A surface made mostly of β-strands poses a mixed chemical problem: a partner must cover its exposed hydrophobic side chains while satisfying the backbone groups and acidic residues among them. Our example was such a site on a bacterial YaeQ family protein, and the binder was a nanobody. All structures and effects came from computation, with nothing measured by experiment.

The target was: MALKATIYKAVVNVADLDRNQFLDANLTLAQHPSETQERMMLRLLAWIKYANERLQFTRGLSSDDEPELWQLNDHLGIDLWIELGLPDEKRLKKACSRAQEVALFAYNSRAAEIWWQQNQNKLAAYPKLTIWYLDDAQLALLSAFADRTMTLQATLQDGGIWLSDDRNNLEIHLTAWQQPA

The starting nanobody was: QVQLVESGGGLVQPGGSLRLSCAASGFSFETLRNYILGWFRQAPGQGLEAVAAINGRFGHTYYADSVKGRFTISRDNSKNTLYLQMNSLRAEDTAVYYCAAIFFSGGRVSRGEQYWGQGTLVTVSS

The predicted pose of the binder on its target:
């Protein structure tokens, strides 16, 4: 058994009707040995939500200093820092100090609800921070798209994300636990 | 070469209906697969809003929340024409409506190729 990342390929057509942005992408996802397929698919969903020509997957779980995804500008600054999971405030504070925008995708419903109860008052102080939540039922449906080679059509409208391939059609709604005021 | 021409706009009373048409040339709805057709609108002093779209490959339709239940997007592949049926019109639907086609190449991270009509004005007023 190798402890190497498992490589997935995704061709994604993104029609973002909220931003009037239309992108093709040929993405490579390296599923870290300690990463569930659900987390990997959530990383893909995060890429789709924030789709941009400069948005990159990082070393993720292999690096303490990098987010899961980021968008770098021409001056090596960080325009967008994307986290997955349930990080502590210290990590989110660091992200907000380094990047112009920070987005968190919280998941794992029971743990996420406890985490939110414990942290929401503290995190409200961070004007750059957006927090999305995806419940376990929707994450399981999203994970059904996983295949070593994926061809996906994604359409974003009014906060909804519609994901389709030849076998599946899914409407995903992220819950906004926090948005910049 | 690709051209989109809208028609069917006009003045209508609140609660009324209009049907917009978008005649496409330079490509075929039947032979291309990786595209989105859509209706967008721009009210005076406002930004461009996506109203409705149809996926060329899967045929799925998408609607802005502000028009769900009132507007219907459709296409006629034999006439190479996209339609927007607008029912129960409201004053806030007043805008210039544009037809658009977006083509995806399916390779590298790149912007989809976009083609736009010249627009047709819809005015909803009593």
């Amino acid at each position: 058994m190798a402890l190497k990342a498992t490589i997935y390929k995704a061709v994604v057509n993104v029609a973002d009707l909220d931003r009037n942005q239309f992108l093709d992408a040929n993405l490579t996802l390296a599923q870290h040995p300690s990463e569930t397929q659900e987390r990997m698919m959530l990383r893909l969903l995060a890429w789709i939500k924030y789709a941009n020509e400069r948005l990159q997957f990082t070393r993720g779980l292999s690096s303490d200093d990098e987010p899961e995804l980021w968008q770098l500008n021409d001056h090596l600054g960080i325009d967008l820092w994307i986290e997955l999971g349930l990080p502590d405030e210290k990590r989110l504070k660091k992200a907000c100090s380094r990047a112009q925008e920070v987005a968190l995708f919280a998941y794992n419903s029971r743990a996420a609800e406890i985490w939110w109860q414990q942290n929401q008052n503290k995190l409200a102080a961070y004007p750059k921070l957006t927090i999305w939540y995806l419940d376990d039922a929707q994450l399981a449906l999203l994970s059904a798209f996983a295949d070593r080679t994926m061809t996906l059509q994604a359409t974003l409208q009014d906060g909804g994300i519609w994901l389709s391939d030849d076998r599946n059609n899914l409407e995903i709604h992220l819950t906004a636990w926090q948005q910049p005021a | 070469q690709v051209q989109l021409v809208e028609s069917g706009g006009g003045l209508v009373q609140p609660g009324g209906s209009l049907r917009l048409s978008c005649a496409a040339s330079g490509f075929s709805f039947e032979t291309l697969r990786n595209y989105i057709l859509g209706w967008f609108r721009q009210a005076p002093g406002q930004g461009l809003e996506a109203v409705a779209a149809i996926n060329g490959r899967f045929g799925h339709t998408y609607y802005a929340d502000s028009v769900k239940g009132r507007f219907t997007i459709s296409r006629d592949n034999s006439k190479n024409t996209l339609y927007l049926q607008m029912n129960s019109l409201r004053a806030e639907d007043t805008a210039v409506y544009y037809c658009a086609a977006i083509f995806f190449s399916g390779g590298r991270v790149s912007r989809g190729e976009q083609y736009w009509g010249q627009g047709t004005l819809v005015t909803v007023s009593s």

Residues were numbered sequentially along each chain, not by an antibody scheme. Every replacement was made in the binder, on the best design so far, which I will call the incumbent.

## Trial 1: S105G, V109L

S105G with V109L, both in CDR3, probably improved binding, according to the prediction. Leucine kept valine's contacts with target A25, W47 and E53 and also reached L23, while glycine preserved the backbone hydrogen bond to target D24. Fuller hydrophobic contact may have helped, though neither replacement was isolated. Both were carried forward.

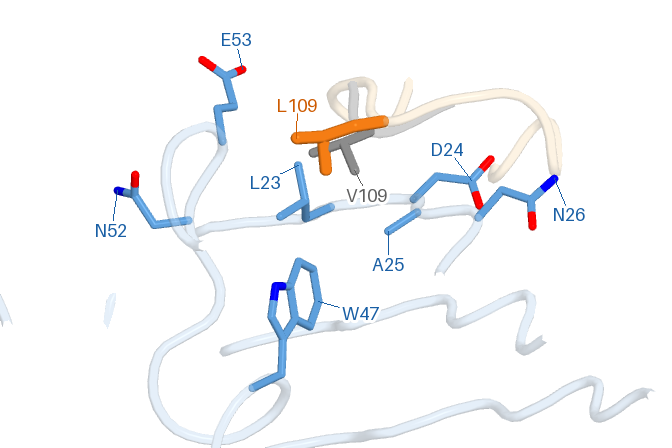
V109L beside target L23, A25, W47 and E53, with the old side chain gray, the new one orange and target residues blue. Throughout, dashed lines are the polar contacts of just the one model drawn; the discussion ignores those that don't recur across predictions.

## Trial 2: R57K, H60A, G105S

Against the incumbent, R57K, H60A and G105S were predicted to make a far poorer binder. In CDR2, position 57 lost its salt bridge to target D166, and alanine gave up histidine's hydrogen bond to target S164 and contact with N169. The restored serine added a hydrogen bond to target D24, apparently too little compensation. The incumbent stayed.

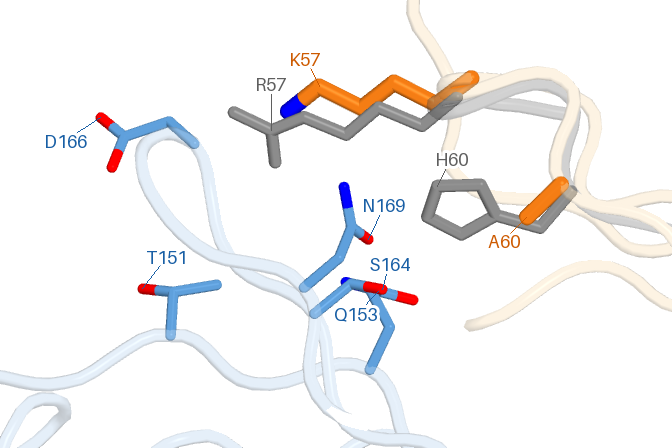
H60A and R57K near target S164, D166 and N169.

## Trial 3: R33Y, F58H, G107L

R33Y, F58H and G107L left the modelled hold on the target looser and were dropped. In CDR2, F58 had rested against target Q153, S164 and D165; histidine offered only a hydrogen bond to S164, perhaps a poor exchange. Binder positions 33 and 107 went from marginal contacts to none that persisted.

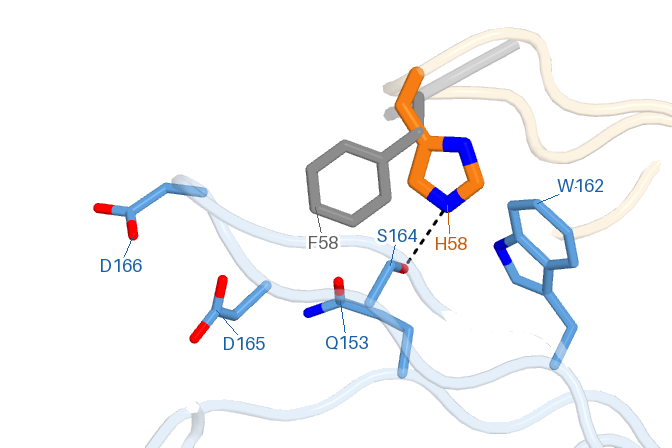
F58H near target Q153, S164 and D165.

## Trial 4: G112A

Next came G112A, and predicted affinity improved. This CDR3 position kept its backbone pairing with target F22, and the new methyl group now lay against that residue, plausibly filling a small gap. Alanine joined the incumbent.

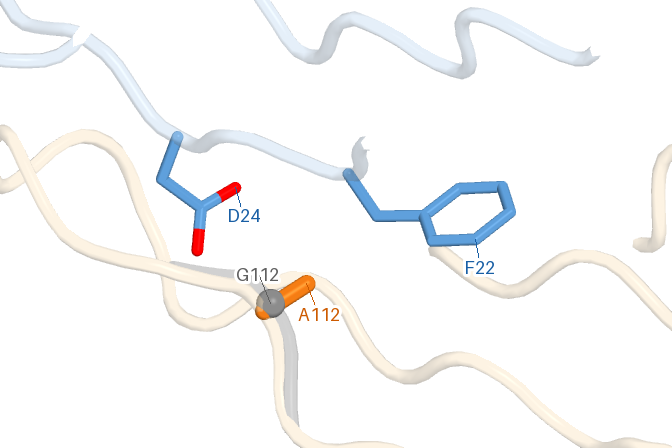
G112A beside target F22 and D24.

## Trial 5: G56L, G106N, G107S

The variant with G56L, G106N and G107S roughly matched the incumbent in computed affinity and was not kept. Binder L56 found no lasting partner. In CDR3, N106 settled against target V11, but S107 lost the backbone pairing with target N26, so gains and losses may have cancelled.

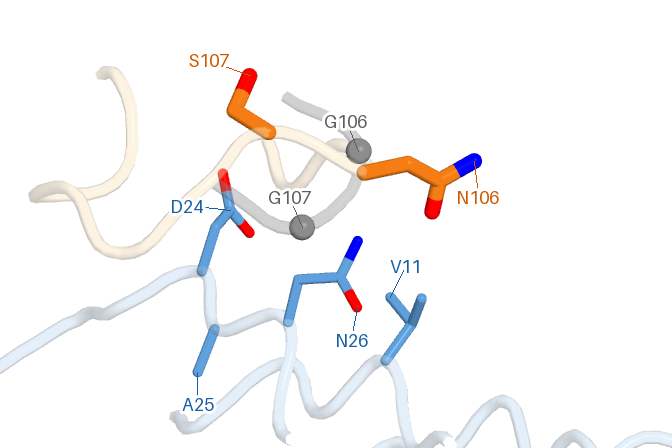
G107S and G106N near target V11, D24 and N26.

## Trial 6: R57K

R57K alone probably made no difference to modelled binding. Lysine kept the salt bridge to target D166, suggesting that either positive side chain served and that this replacement alone did not explain trial 2. Arginine stayed.

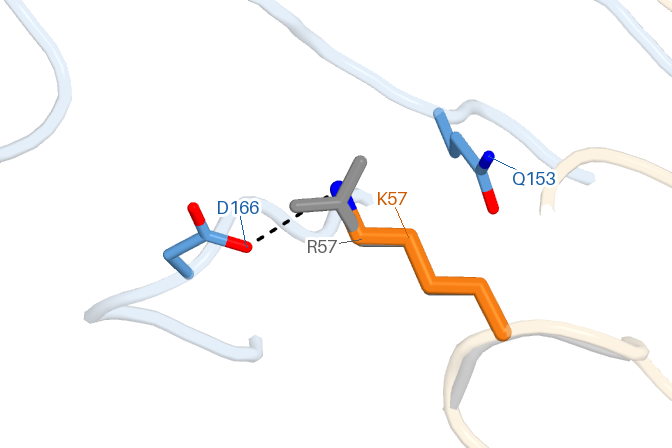
R57K near target Q153 and D166.

## Trial 7: Q114M

Compared with the incumbent, Q114M was predicted to give a much poorer binder and was rejected. Both side chains at this CDR3 position touched target F22. Binder F104 lost contact with target A15, but the contacts hardly explained so large a drop.

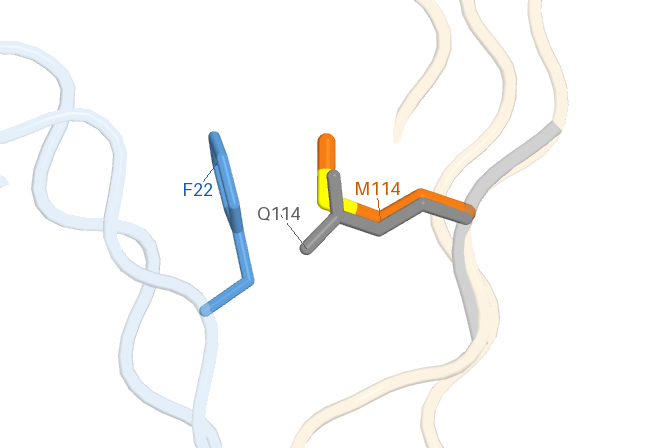
Q114M beside target F22.

## Trial 8: I36L, G106N, G107S

I36L, G106N and G107S tightened the predicted hold, and all were adopted. In CDR1, L36 only grazed target A15. Binder N106 made faint contacts, and S107 again lost the backbone pairing with target N26. The difference from trial 5 was I36L in place of G56L, but the contacts offered no clear reason for the gain.

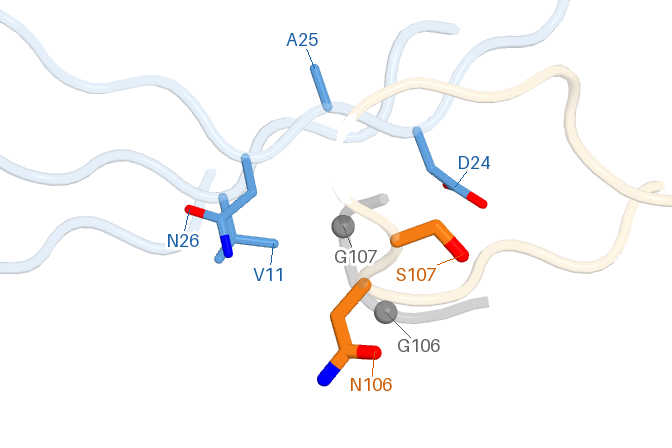
G107S and G106N near target V11, A25 and N26.

## Trial 9: H60V

With H60V, computed affinity worsened sharply. Histidine had hydrogen-bonded to target S164 and leaned on N169; valine, shorter and nonpolar, did neither. Together with trial 2, this suggested that the position needed histidine's reach and polarity. H60 was retained.

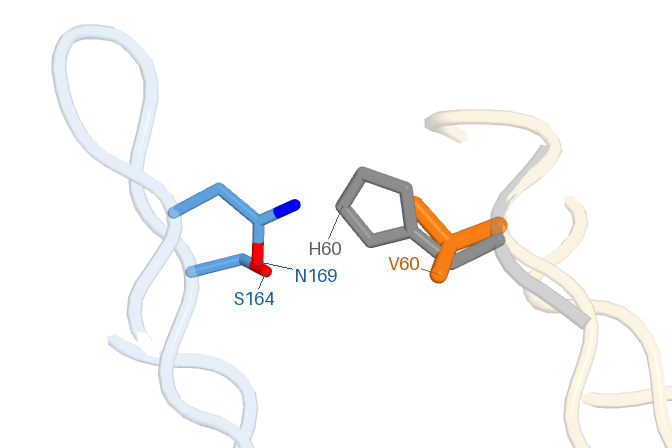
H60V near target S164 and N169.

## Trial 10: T61I

The T61I variant was about level with the incumbent in predicted affinity. Neither side chain at this CDR2 position engaged the target steadily, which may explain the indifference. Threonine remained.

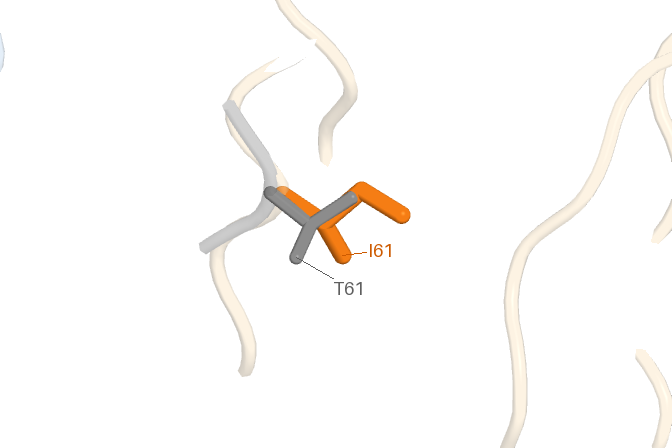
T61I, with no target residue close enough to draw.

## Trial 11: Y62Q

Y62Q probably impaired binding, as modelled, and was discarded. Glutamine kept this CDR2 position's contacts with target T155 and W162 and even added a hydrogen bond to W162. The likely lesson was that a broad aromatic ring suited this patch better than a flexible amide.

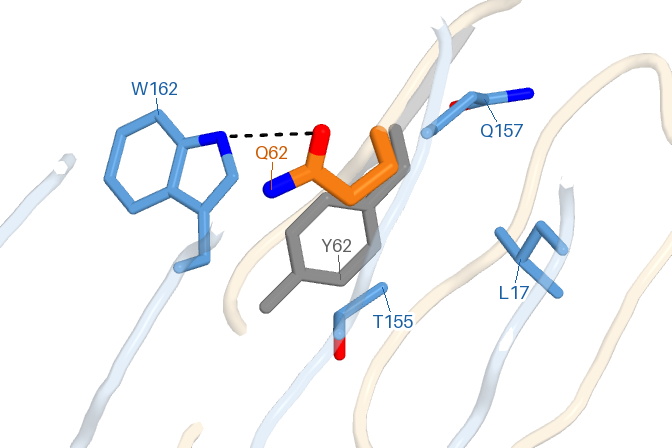
Y62Q near target T155 and W162.

## Trial 12: Y62I, R111Y

Against the incumbent, Y62I with R111Y was predicted to leave a far poorer binder. Isoleucine still met target T155 and W162 and added Q157, but binder Y63 lost its backbone hydrogen bond to that glutamine. In CDR3, Y111 traded the salt bridge with target E53 for contacts with Q21 and L23. Either replacement could have been costly, and neither was kept.

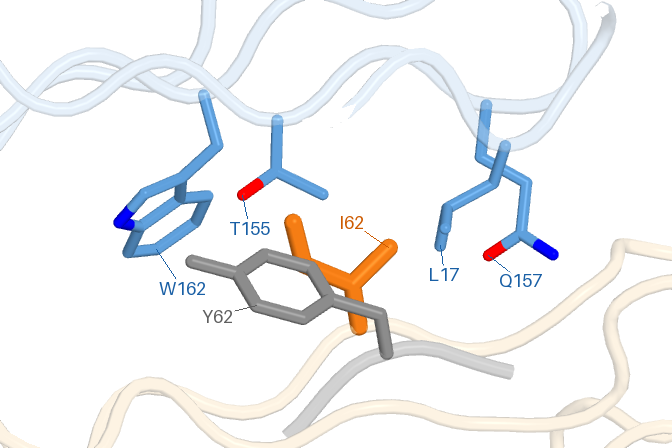
Y62I near target T155, Q157 and W162.

## Trial 13: Y35I, G56L, Q114E

Y35I, G56L and Q114E left the computed hold tighter and gave the new incumbent. Positions 35 and 56 had no stable target contact before or after, and glutamate lay against target F22 as glutamine had. Elsewhere, binder N34, H60 and Y62 gained interactions with target N13, N169 and L17 respectively, while binder N55 and F104 lost those with target Q153 and D24. The benefit may have been indirect, and no single replacement could be credited.

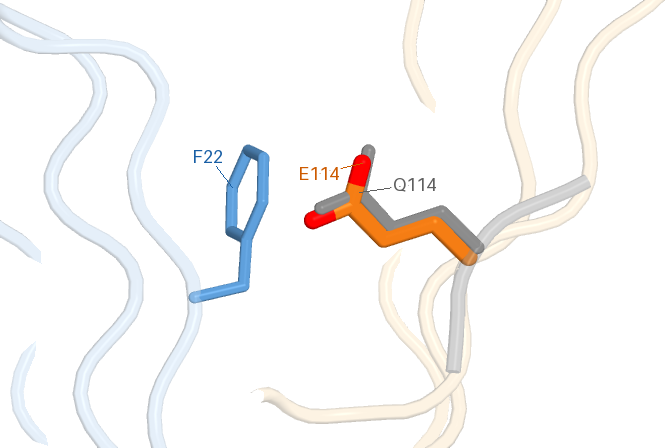
Q114E beside target F22.

## Trial 14: F104M

Then came F104M, and expected affinity worsened. Methionine still covered target N13, V14 and A15 but missed F22, and binder S107 and R108 lost their backbone pairing with target N26. The rigid ring may have helped seat CDR3, and phenylalanine stayed.

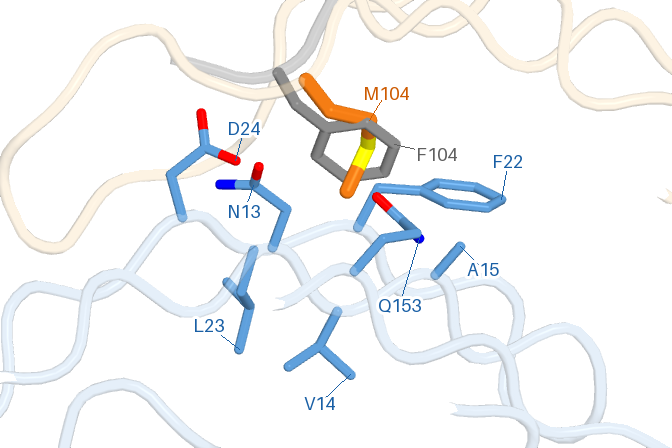
F104M near target N13, V14, A15 and F22.

## Trial 15: F58Y, R111K, A112N

In the variant with F58Y, R111K and A112N, predicted affinity fell below the incumbent's. The binder shifted: Y58 exchanged target Q153 and D165 for N169, K111 left target E53 for D24, and N112 left target F22 for N13 and D24. Binder R57 lost its salt bridge, and H60 its hydrogen bond to target S164. The new contacts apparently could not repay these losses, and the set was dropped.

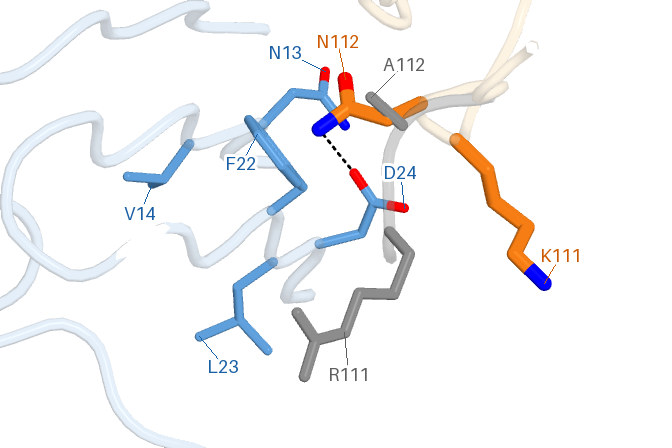
A112N and R111K near target N13, F22 and D24, with the old binder laid onto the new pose.

## Trial 16: T61I

T61I, tried on the newer incumbent, probably left predicted binding unchanged. The position again made no lasting contact, although binder S107 lost its backbone pairing with target N26. The incumbent stood.

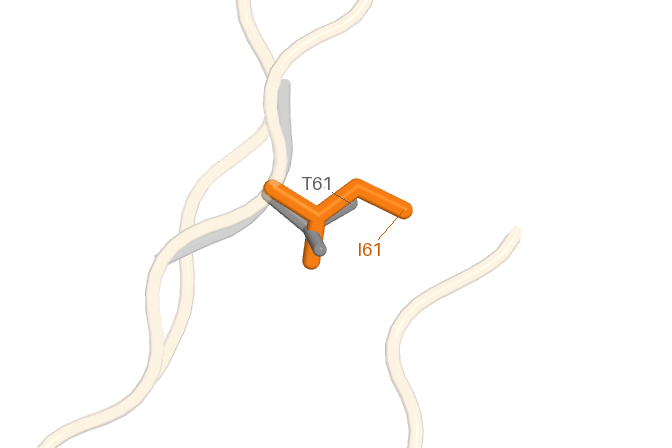
T61I, with no target residue within drawing distance.

## Trial 17: F104Y, G105L, A112L

F104Y, G105L and A112L were predicted to make a much poorer binder than the incumbent and were rejected. The original residues had fitted against target N13, V14, A15, F22 and D24. The variant could not be placed reliably, so crowding by the larger side chains was only a guess.

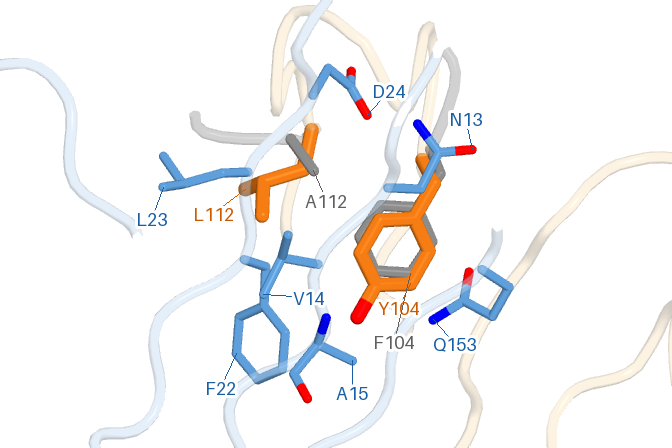
F104Y and A112L near target N13, A15 and F22, with the variant laid onto the earlier design's pose.

## Trial 18: N34F, F104S, A112Y

N34F, F104S and A112Y left the modelled hold far looser, and the incumbent remained. They removed the CDR1 amide that hydrogen-bonded to target N13 and Q153, stripped the ring from position 104, and put bulk where alanine had met target F22. Any of these might have mattered, but no trustworthy arrangement of the complex emerged.

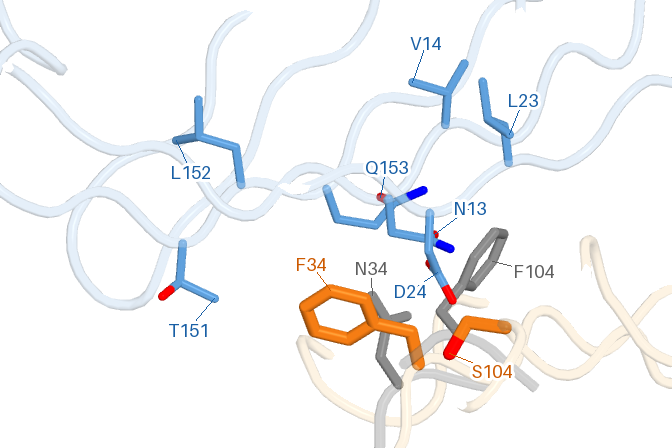
F104S and N34F near target N13, V14 and Q153.

## The design and its lessons

The best design was that of trial 13, predicted to bind far better than the start. It carried Y35I, I36L, G56L, S105G, G106N, G107S, V109L, G112A and Q114E.

Its sequence was: QVQLVESGGGLVQPGGSLRLSCAASGFSFETLRNILLGWFRQAPGQGLEAVAAINLRFGHTYYADSVKGRFTISRDNSKNTLYLQMNSLRAEDTAVYYCAAIFFGNSRLSRAEEYWGQGTLVTVSS

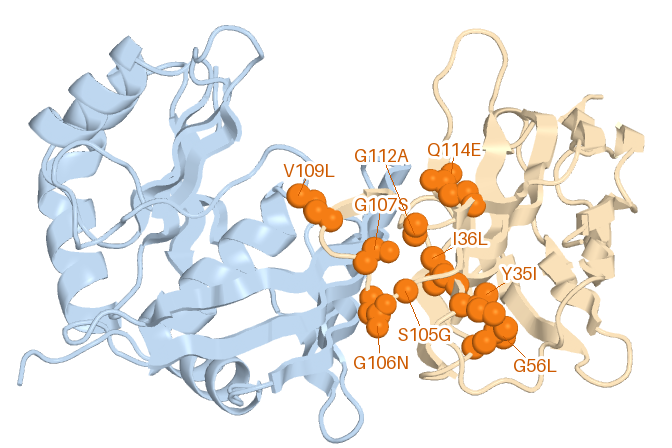
The final complex, with the target pale blue, the binder pale orange and side chains that differ from the start as orange spheres.

So what did this target want? The predictions favored a CDR3 whose backbone paired with target F22, D24 and N26. Along it, they favored phenylalanine at 104 and a small alanine at 112, both against target F22. The best design also placed leucine at 109 against target W47 and arginine at 111 by target E53, while its framework F40 and A50 covered target L17.

In CDR2, the predictions favored histidine at 60 for target S164 and N169, and tyrosine at 62 over target T155 and W162. Either arginine or lysine at 57 served target D166. The cases for phenylalanine at 58, and for glutamate at 114 in CDR3, rested on combined replacements only.

The things to avoid, by these predictions, were small nonpolar residues at 60, methionine at 114, loss of the rings at 62 and 104 and, less certainly, anything larger than alanine at 112.